The surface this binder covers combines helical and strand segments with their neighboring loops, and presents leucine, valine and tyrosine side chains among polar ones. It belongs to a type II toxin-antitoxin system RelE/ParE family toxin from the Rhizobium/Agrobacterium group. Every complex described here is a model, and every binding outcome is a prediction drawn from such models rather than a measurement.

Target sequence: MRKIILSANAGDYLRCEKAYLASFNPRAADTAMRQLHSAFRLLAGYPQAGLADTKLPGRRIYVAGNYIIAYRVEPDAIKISYIRHGRQQAPDLDKDEGADIPDTD

Starting minibinder, 63 residues: MSLKEIIESFRKEVQSVKSEDEMYAAQFRAFKQAEKDGLSDKELDELGEITHAAKQEFYRQLQ

Structure prediction before any mutation:
């Protein structure tokens, strides 16, 4: 089973999202974090549960409720590149590896 | 089990899913079965696409 490695960006997102949700509903914060951690456990065991990007081998997206998890698969790790909310997507499309939105084949 | 049979089993299980925890468990079981039965990398990718689509449809119906 691969280990989960969070980028600084993804780790910061988790901390900020937990704090944000807890500010008005601690139960919602717990639920969101449990949902994200369950997704991480699934990806650690079965990386192909996420959608592959055919343009960038190893890059994948997994949708966990309202969250989108972008990650890469390495021999011994799942590297979480970022986490974002699926409906509130900033137009941050200057990434040289392409968009994080799954392409249709 | 074939990919088709695993997908059918997953879809049947999802019909009784009532929570996000149960949905996660259903997807986990589908992939565990696929690994046990030695499905190819291409078949595992397809399972990911199909289970993703089914999950999105299920969540839309809950709204």
């Amino acid at each position: 089973m691969r280990k989960i490695i969070l980028s600084a960006n993804a780790g910061d997102y988790l901390r900020c999202e937990k704090a944000y949700l807890a500010s008005f509903n601690p139960r919602a914060a717990d639920t969101a974090m449990r949902q994200l951690h369950s997704a991480f456990r699934l990806l650690a065991g079965y990386p192909q549960a996420g959608l592959a990007d055919t343009k960038l081998p190893g890059r994948r997206i997994y949708v966990a409720g309202n969250y989108i998890i972008a990650y890469r698969v390495e021999p011994d790790a799942i590297k979480i590149s970022y986490i974002r909310h699926g409906r509130q997507q900033a137009p941050d499309l200057d990434k040289d590896e392409g968009a994080d939105i799954p392409d249709t084949d | 089990m074939s990919l088709k049979e695993i997908i059918e089993s997953f879809r049947k299980e999802v019909q009784s899913v009532k929570s996000e925890d149960e949905m996660y468990a259903a997807q986990f079981r589908a992939f565990k079965q696929a690994e046990k039965d030695g499905l190819s990398d291409k078949e595992l990718d397809e399972l990911g696409e199909i289970t993703h689509a089914a999950k999105q449809e299920f969540y839309r119906q809950l709204q």

Binder helix 2 lies across target Q35, S38, L42 and Y46, while helix 3 meets target Q48, L51, R60 and V63. Both helices reach target Y62. Each trial changes the binder and is compared with the parent sequence, meaning the best design up to that point.

## Trial 1: Q27N

Q27N against the parent sequence: the predicted advantage goes to the parent. On helix 2, binder Q27 rests against target L42 and Y62 and hydrogen-bonds to the latter. Asparagine, one methylene shorter, keeps the bond and the leucine contact but no longer packs against the tyrosine. Reach therefore seems to matter, and Q27 stays.

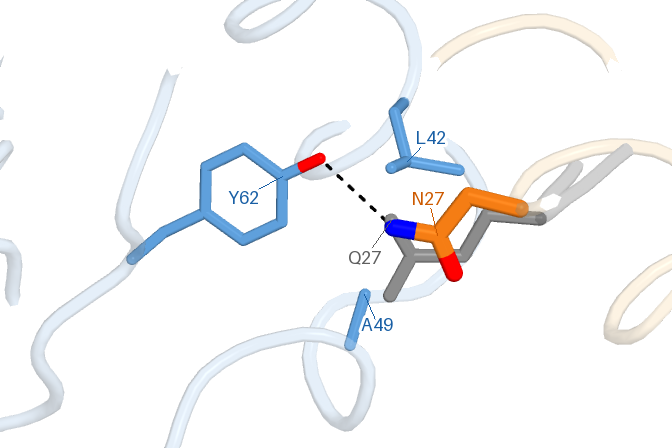
Q27N beside target L42, A49 and Y62, with the old side chain in gray, the new one in orange and target residues in blue. Dashes in these pictures mark polar contacts in a single prediction; only those that persist from model to model count as bonds in the text.

## Trial 2: Q56D

The Q56D variant is predicted to lose affinity and is dropped. Binder Q56, on helix 3, only grazes target V63, and aspartate does the same. The contacts do not explain the loss, though placing a charge beside a nonpolar side chain may carry a desolvation cost.

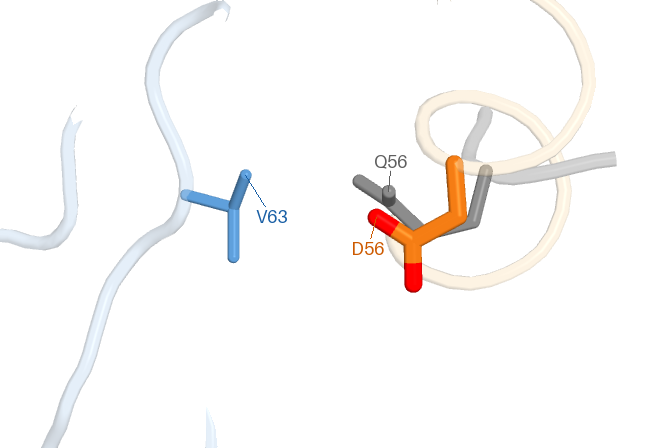
Q56D next to target V63.

## Trial 3: K32V

In mutant K32V, modeled target binding is preserved. Binder K32, on helix 2, leans on target Y46, and valine takes over that contact. The tyrosine appears to accept a hydrocarbon neighbor with or without a positive charge. With nothing gained, the parent keeps K32.

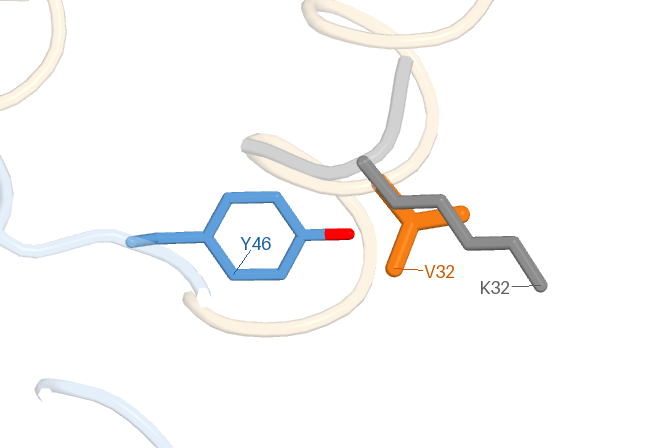
K32V next to target Y46.

## Trial 4: Q56L

With Q56L, the binder is expected to bind more tightly. Where glutamine only brushes target V63, leucine packs against it. Elsewhere, binder E20 gains a hydrogen bond to the backbone of target G65, and binder K32 loses its packing against target Y46. Together with the aspartate result, this suggests that position 56 benefits from a nonpolar side chain able to reach the valine. Q56L is carried forward.

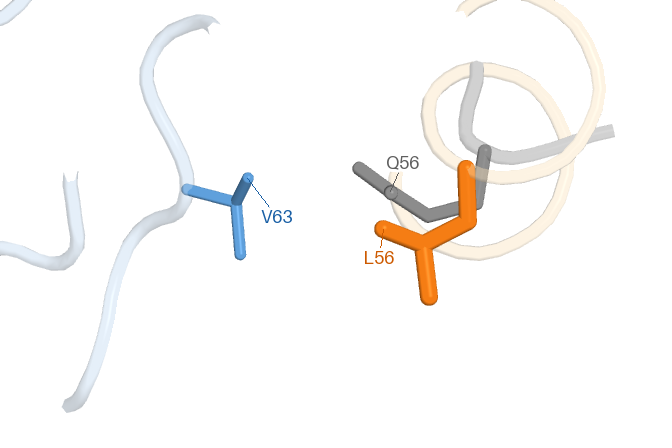
Q56L alongside target V63.

## Trial 5: D41N

The computed verdict on D41N is that it is inconsequential. Binder D41, on helix 3, hydrogen-bonds to target Q48 through its own backbone, and the similarly sized asparagine keeps that bond. The negative charge appears dispensable, but the parent stays as it is.

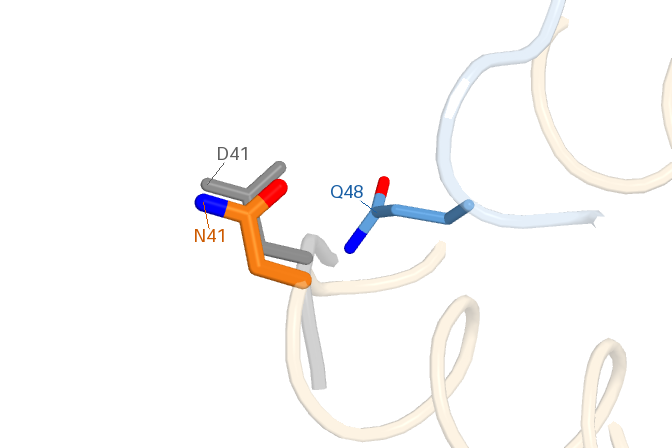
D41N near target Q48.

## Trial 6: K55R

Set against K55R, the parent sequence has the predicted advantage in binding. Binder K55, on helix 3, hydrogen-bonds to target Y62 and to the backbone of target V63. Arginine keeps both bonds and adds packing against the tyrosine, so the contacts alone do not account for the decline. Its broad guanidinium group may be harder to accommodate. The change is not kept.

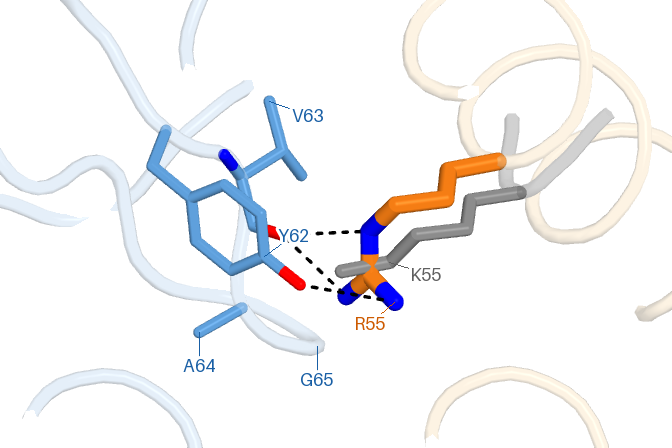
K55R beside target Y62, V63, A64 and G65.

## Trial 7: D45N

The D45N variant is expected to lose affinity for the target. On helix 3, binder D45 forms a salt bridge with target R60 and a hydrogen bond with target Q48. Asparagine reduces this to a hydrogen bond with the arginine. Because the two side chains are nearly the same size, the loss probably reflects the missing carboxylate. D45 stays.

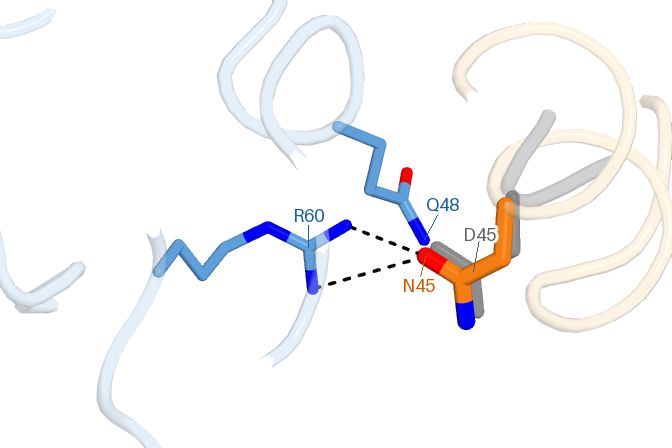
D45N with target Q48 and R60.

## Trial 8: Y24F

In mutant Y24F, predicted target binding is enhanced. In the parent, binder Y24 on helix 2 sits against target S38; phenylalanine touches both that serine and target L42. Meanwhile binder Q27 gives up its contact with the same leucine, and binder E20 settles against target G65. Removing the hydroxyl plausibly lets the ring fit this partly nonpolar surface without burying a polar group. Y24F joins Q56L in the parent sequence.

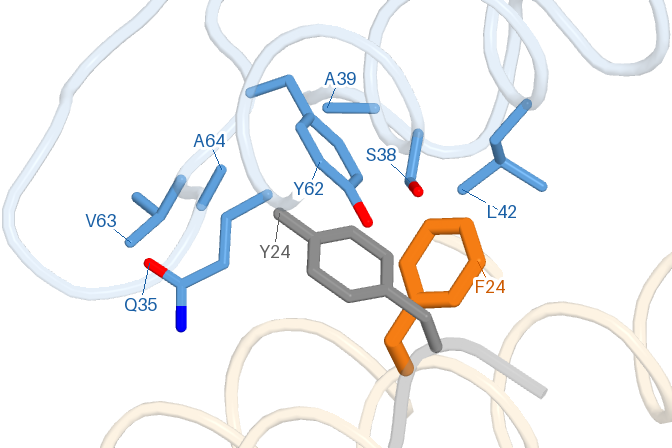
Y24F among target residues including S38, A39, L42 and Y62.

## Trial 9: D41E

With D41E, the binder is expected to bind much less tightly, and the change is dropped. The hydrogen bond from the binder backbone to target Q48 survives, leaving this large loss unexplained by the contacts. Since asparagine is tolerated here, the extra length of glutamate is a likelier cause than charge.

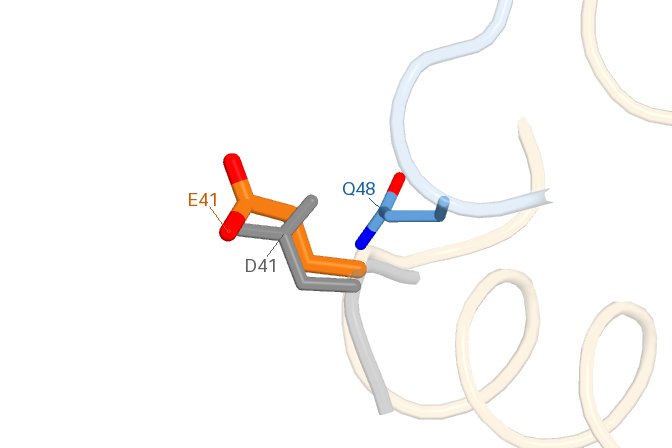
D41E near target Q48.

## Trial 10: Q27A

The computed verdict on Q27A is strongly detrimental. In this parent, binder Q27 both packs against and hydrogen-bonds to target Y62; alanine does neither and only skims target L42. Binder K55 also trades its hydrogen bond to the tyrosine for packing, and binder E20 stops packing against target G65. Alanine probably leaves a gap that unsettles nearby contacts, consistent with the smaller loss for asparagine. Q27 is retained.

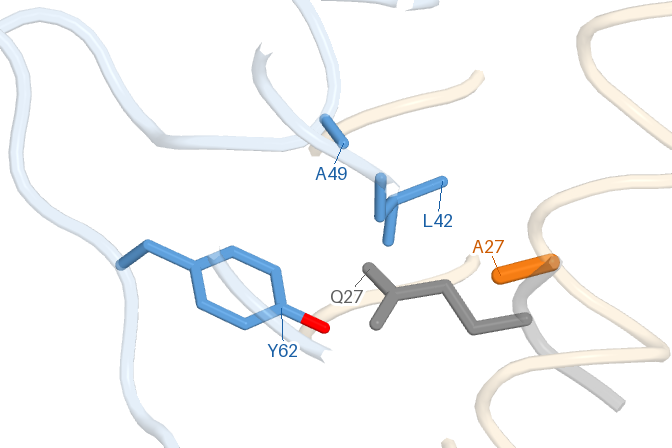
Q27A with target L42, A49 and Y62.

## Trial 11: E35K

E35K against the parent sequence is a tie in predicted binding. Binder E35, on helix 2, lies against target Y46 and hydrogen-bonds to it. Lysine keeps only the packing, which suggests that neither the bond nor the sign of the charge contributes much. The parent is unchanged.

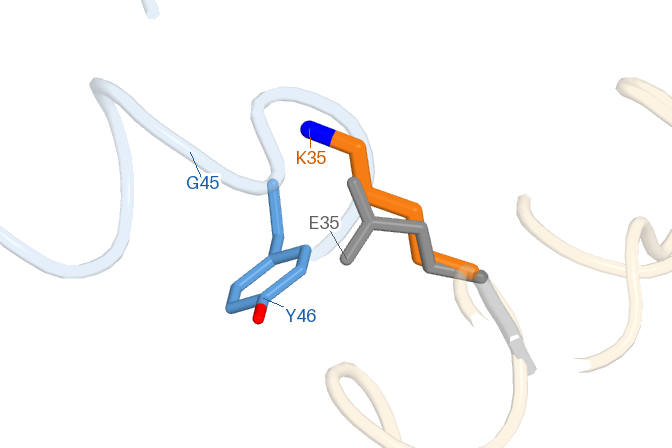
E35K beside target G45 and Y46.

## Trial 12: E35K + H52Q + K55Y

The E35K + H52Q + K55Y variant is predicted to gain affinity. Binder K35 again touches target Y46 without the hydrogen bond that glutamate makes. On helix 3, binder H52 contacts target L51 and V63; glutamine keeps both, adds target Y62, and hydrogen-bonds to the backbone of target V63. At binder position 55, tyrosine gives up the lysine's bonds to target Y62 and V63. It instead lies over target A64 and G65, hydrogen-bonding to that glycine's backbone and to target Q35.

Helix 2 adjusts as well. Binder F24 exchanges target L42 for target A39 and Y62, binder Q27 shifts its packing from that tyrosine to the leucine, and binder E20 no longer packs against target G65.

Since E35K alone is neutral, the gain probably comes from H52Q, K55Y or both, perhaps through fuller coverage of the target strand and the loop after it. No variant separates the two. All three changes are carried forward.

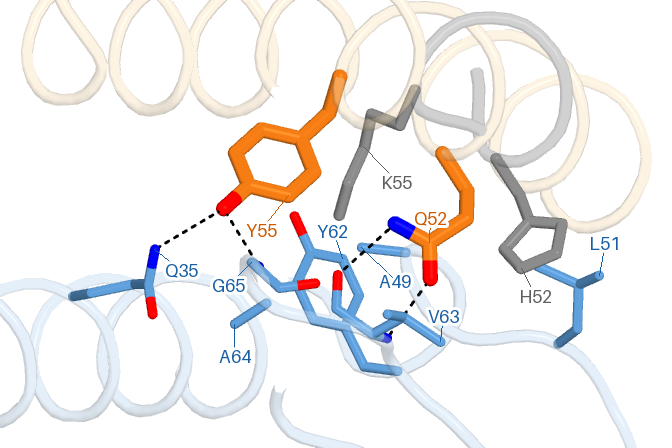
H52Q + K55Y among target residues including Q35, L51, Y62, V63, A64 and G65.

## Trial 13: F24Q

In mutant F24Q, modeled target binding is greatly diminished. Binder F24 spans target S38, A39 and Y62, whereas glutamine keeps only the alanine contact. Binder E20 also loses its packing against target Q35. New contacts fail to compensate: binder Q27 packs against target Y62 and bonds to the backbone of target A49, and binder Y55 reaches target V63. A flexible amide seems a poor substitute for a broad nonpolar ring, and F24 stays.

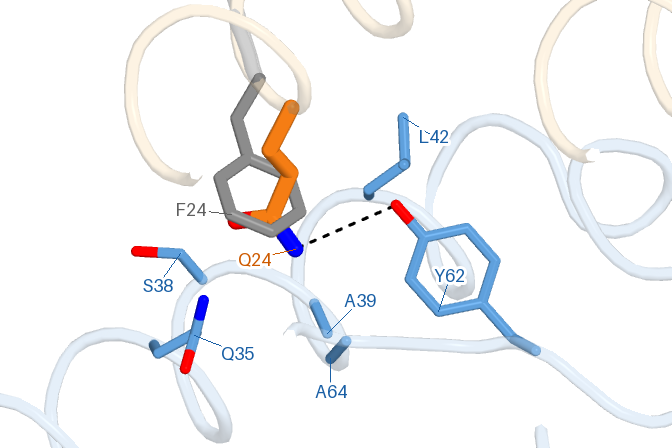
F24Q among target residues including Q35, S38, A39 and Y62.

## Trial 14: F24V + K32E + G48K

With F24V + K32E + G48K, the binder is expected to bind far less tightly. In the parent, binder F24 contacts target S38, A39 and Y62, and binder K32 contacts target Y46. Binder G48, on helix 3, lies just within reach of target Q48, A49 and L51.

The variant cannot be placed reliably on the target, so its contacts are unknown. Valine may underfill the space left by the ring, and lysine may crowd the spot occupied by glycine, but none of the three changes can be blamed individually. All are dropped.

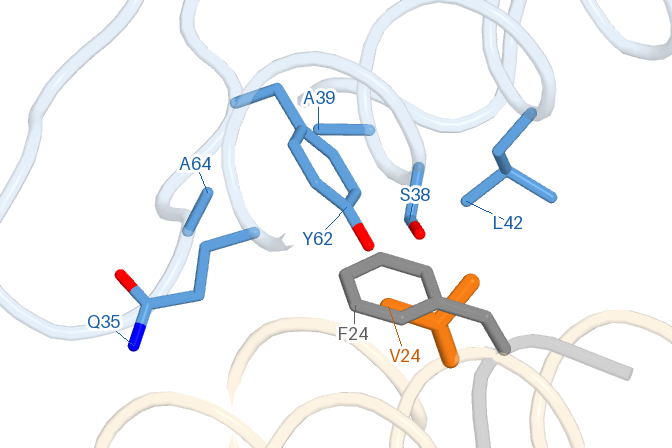
F24V with target residues including S38, A39, L42 and Y62.

## Trial 15: Q52V + L56M + Y59L

For Q52V + L56M + Y59L, the predicted effect is severely detrimental. All three positions lie on binder helix 3. Valine at 52 keeps target L51 and Y62 but loses the glutamine's packing and backbone hydrogen bond at target V63. Methionine at 56 makes no consistent contact, whereas leucine rests on that same target valine. Leucine at 59 still touches target G65 but lacks the tyrosine's hydrogen bond to target N66.

Binder Y55 also loses its bond to target Q35 and its packing against target G65, and binder K32 comes off target Y46. The hold on the strand and loop appears to loosen as a whole, although each change's share is unknown. None is kept.

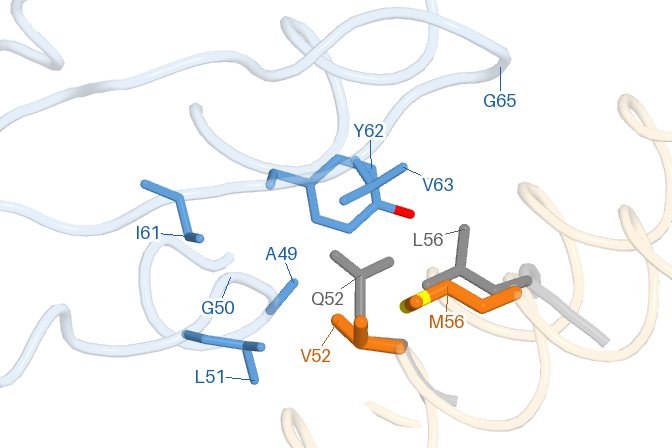
Q52V + L56M near target residues including L51, Y62, V63 and G65.

## Trial 16: K32G

Between K32G and the parent sequence, predicted binding is a tie. Binder K32 packs against target Y46, which glycine scarcely reaches. Like the valine result, this suggests that the side chain contributes little, perhaps because binder F28, F31 and K35 also cover the tyrosine. The parent keeps K32.

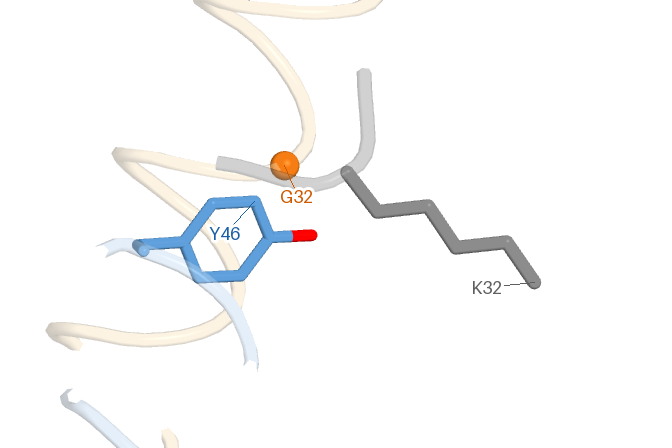
K32G next to target Y46.

## Trial 17: Q27M

The Q27M variant is predicted to keep the affinity of the parent sequence. Methionine preserves binder Q27's contact with target L42 but loses the hydrogen bond to target Y62, while binder F24 gains a contact with the leucine. Asparagine keeps that bond and fares worse, so filling the space may matter more than bonding, although those trials have different parents. Q27 stays.

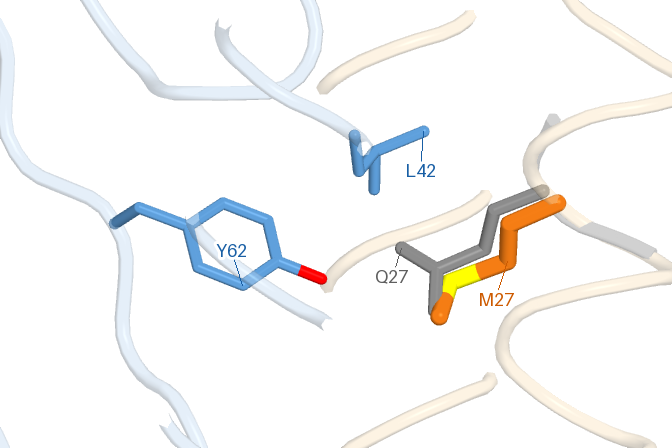
Q27M with target L42 and Y62.

## The resulting design

The best design overall is the one from trial 12. It carries Y24F + E35K + H52Q + K55Y + Q56L and is predicted to bind far better than the starting minibinder, with a confidently modeled interface.

Final sequence: MSLKEIIESFRKEVQSVKSEDEMFAAQFRAFKQAKKDGLSDKELDELGEITQAAYLEFYRQLQ

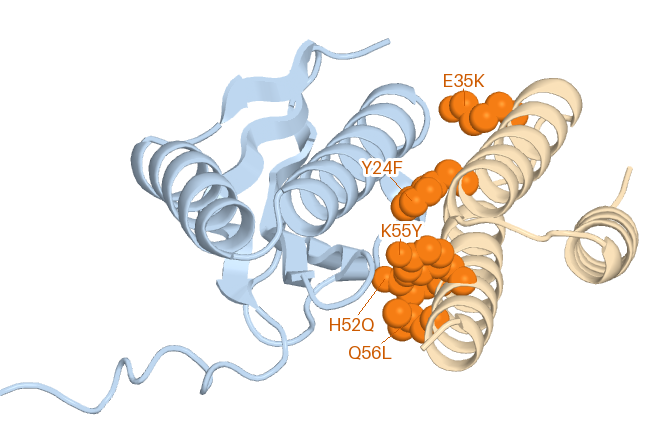
The whole final complex, with the target in pale blue, the binder in pale orange and the side chains that differ from the start as orange spheres.

## What this target wants from a binder

On binder helix 2, the predictions favor phenylalanine at 24, facing target S38, A39 and Y62, and a side chain as long as glutamine or methionine at 27, against target L42. Binder F28 and F31 cover the area around target Y46, but their importance is untested, as is that of the contacts made by binder E20, L44 and E49.

On helix 3, they favor aspartate at 45 to pair with target R60, and leucine at 56 against target V63. Glutamine at 52 and tyrosine at 55 are supported as a pair, combining packing with hydrogen bonds to the target backbone. Tyrosine at 59 reaches target G65 and N66, though its value is not isolated.

Binder positions 32 and 35 look tolerant, and 41 accepts asparagine. The predictions argue against glutamine at 24, short side chains at 27, glutamate at 41, a neutral amide at 45, arginine at 55 and aspartate at 56. They also disfavor the combinations F24V + K32E + G48K and Q52V + L56M + Y59L, without singling out any one change in either.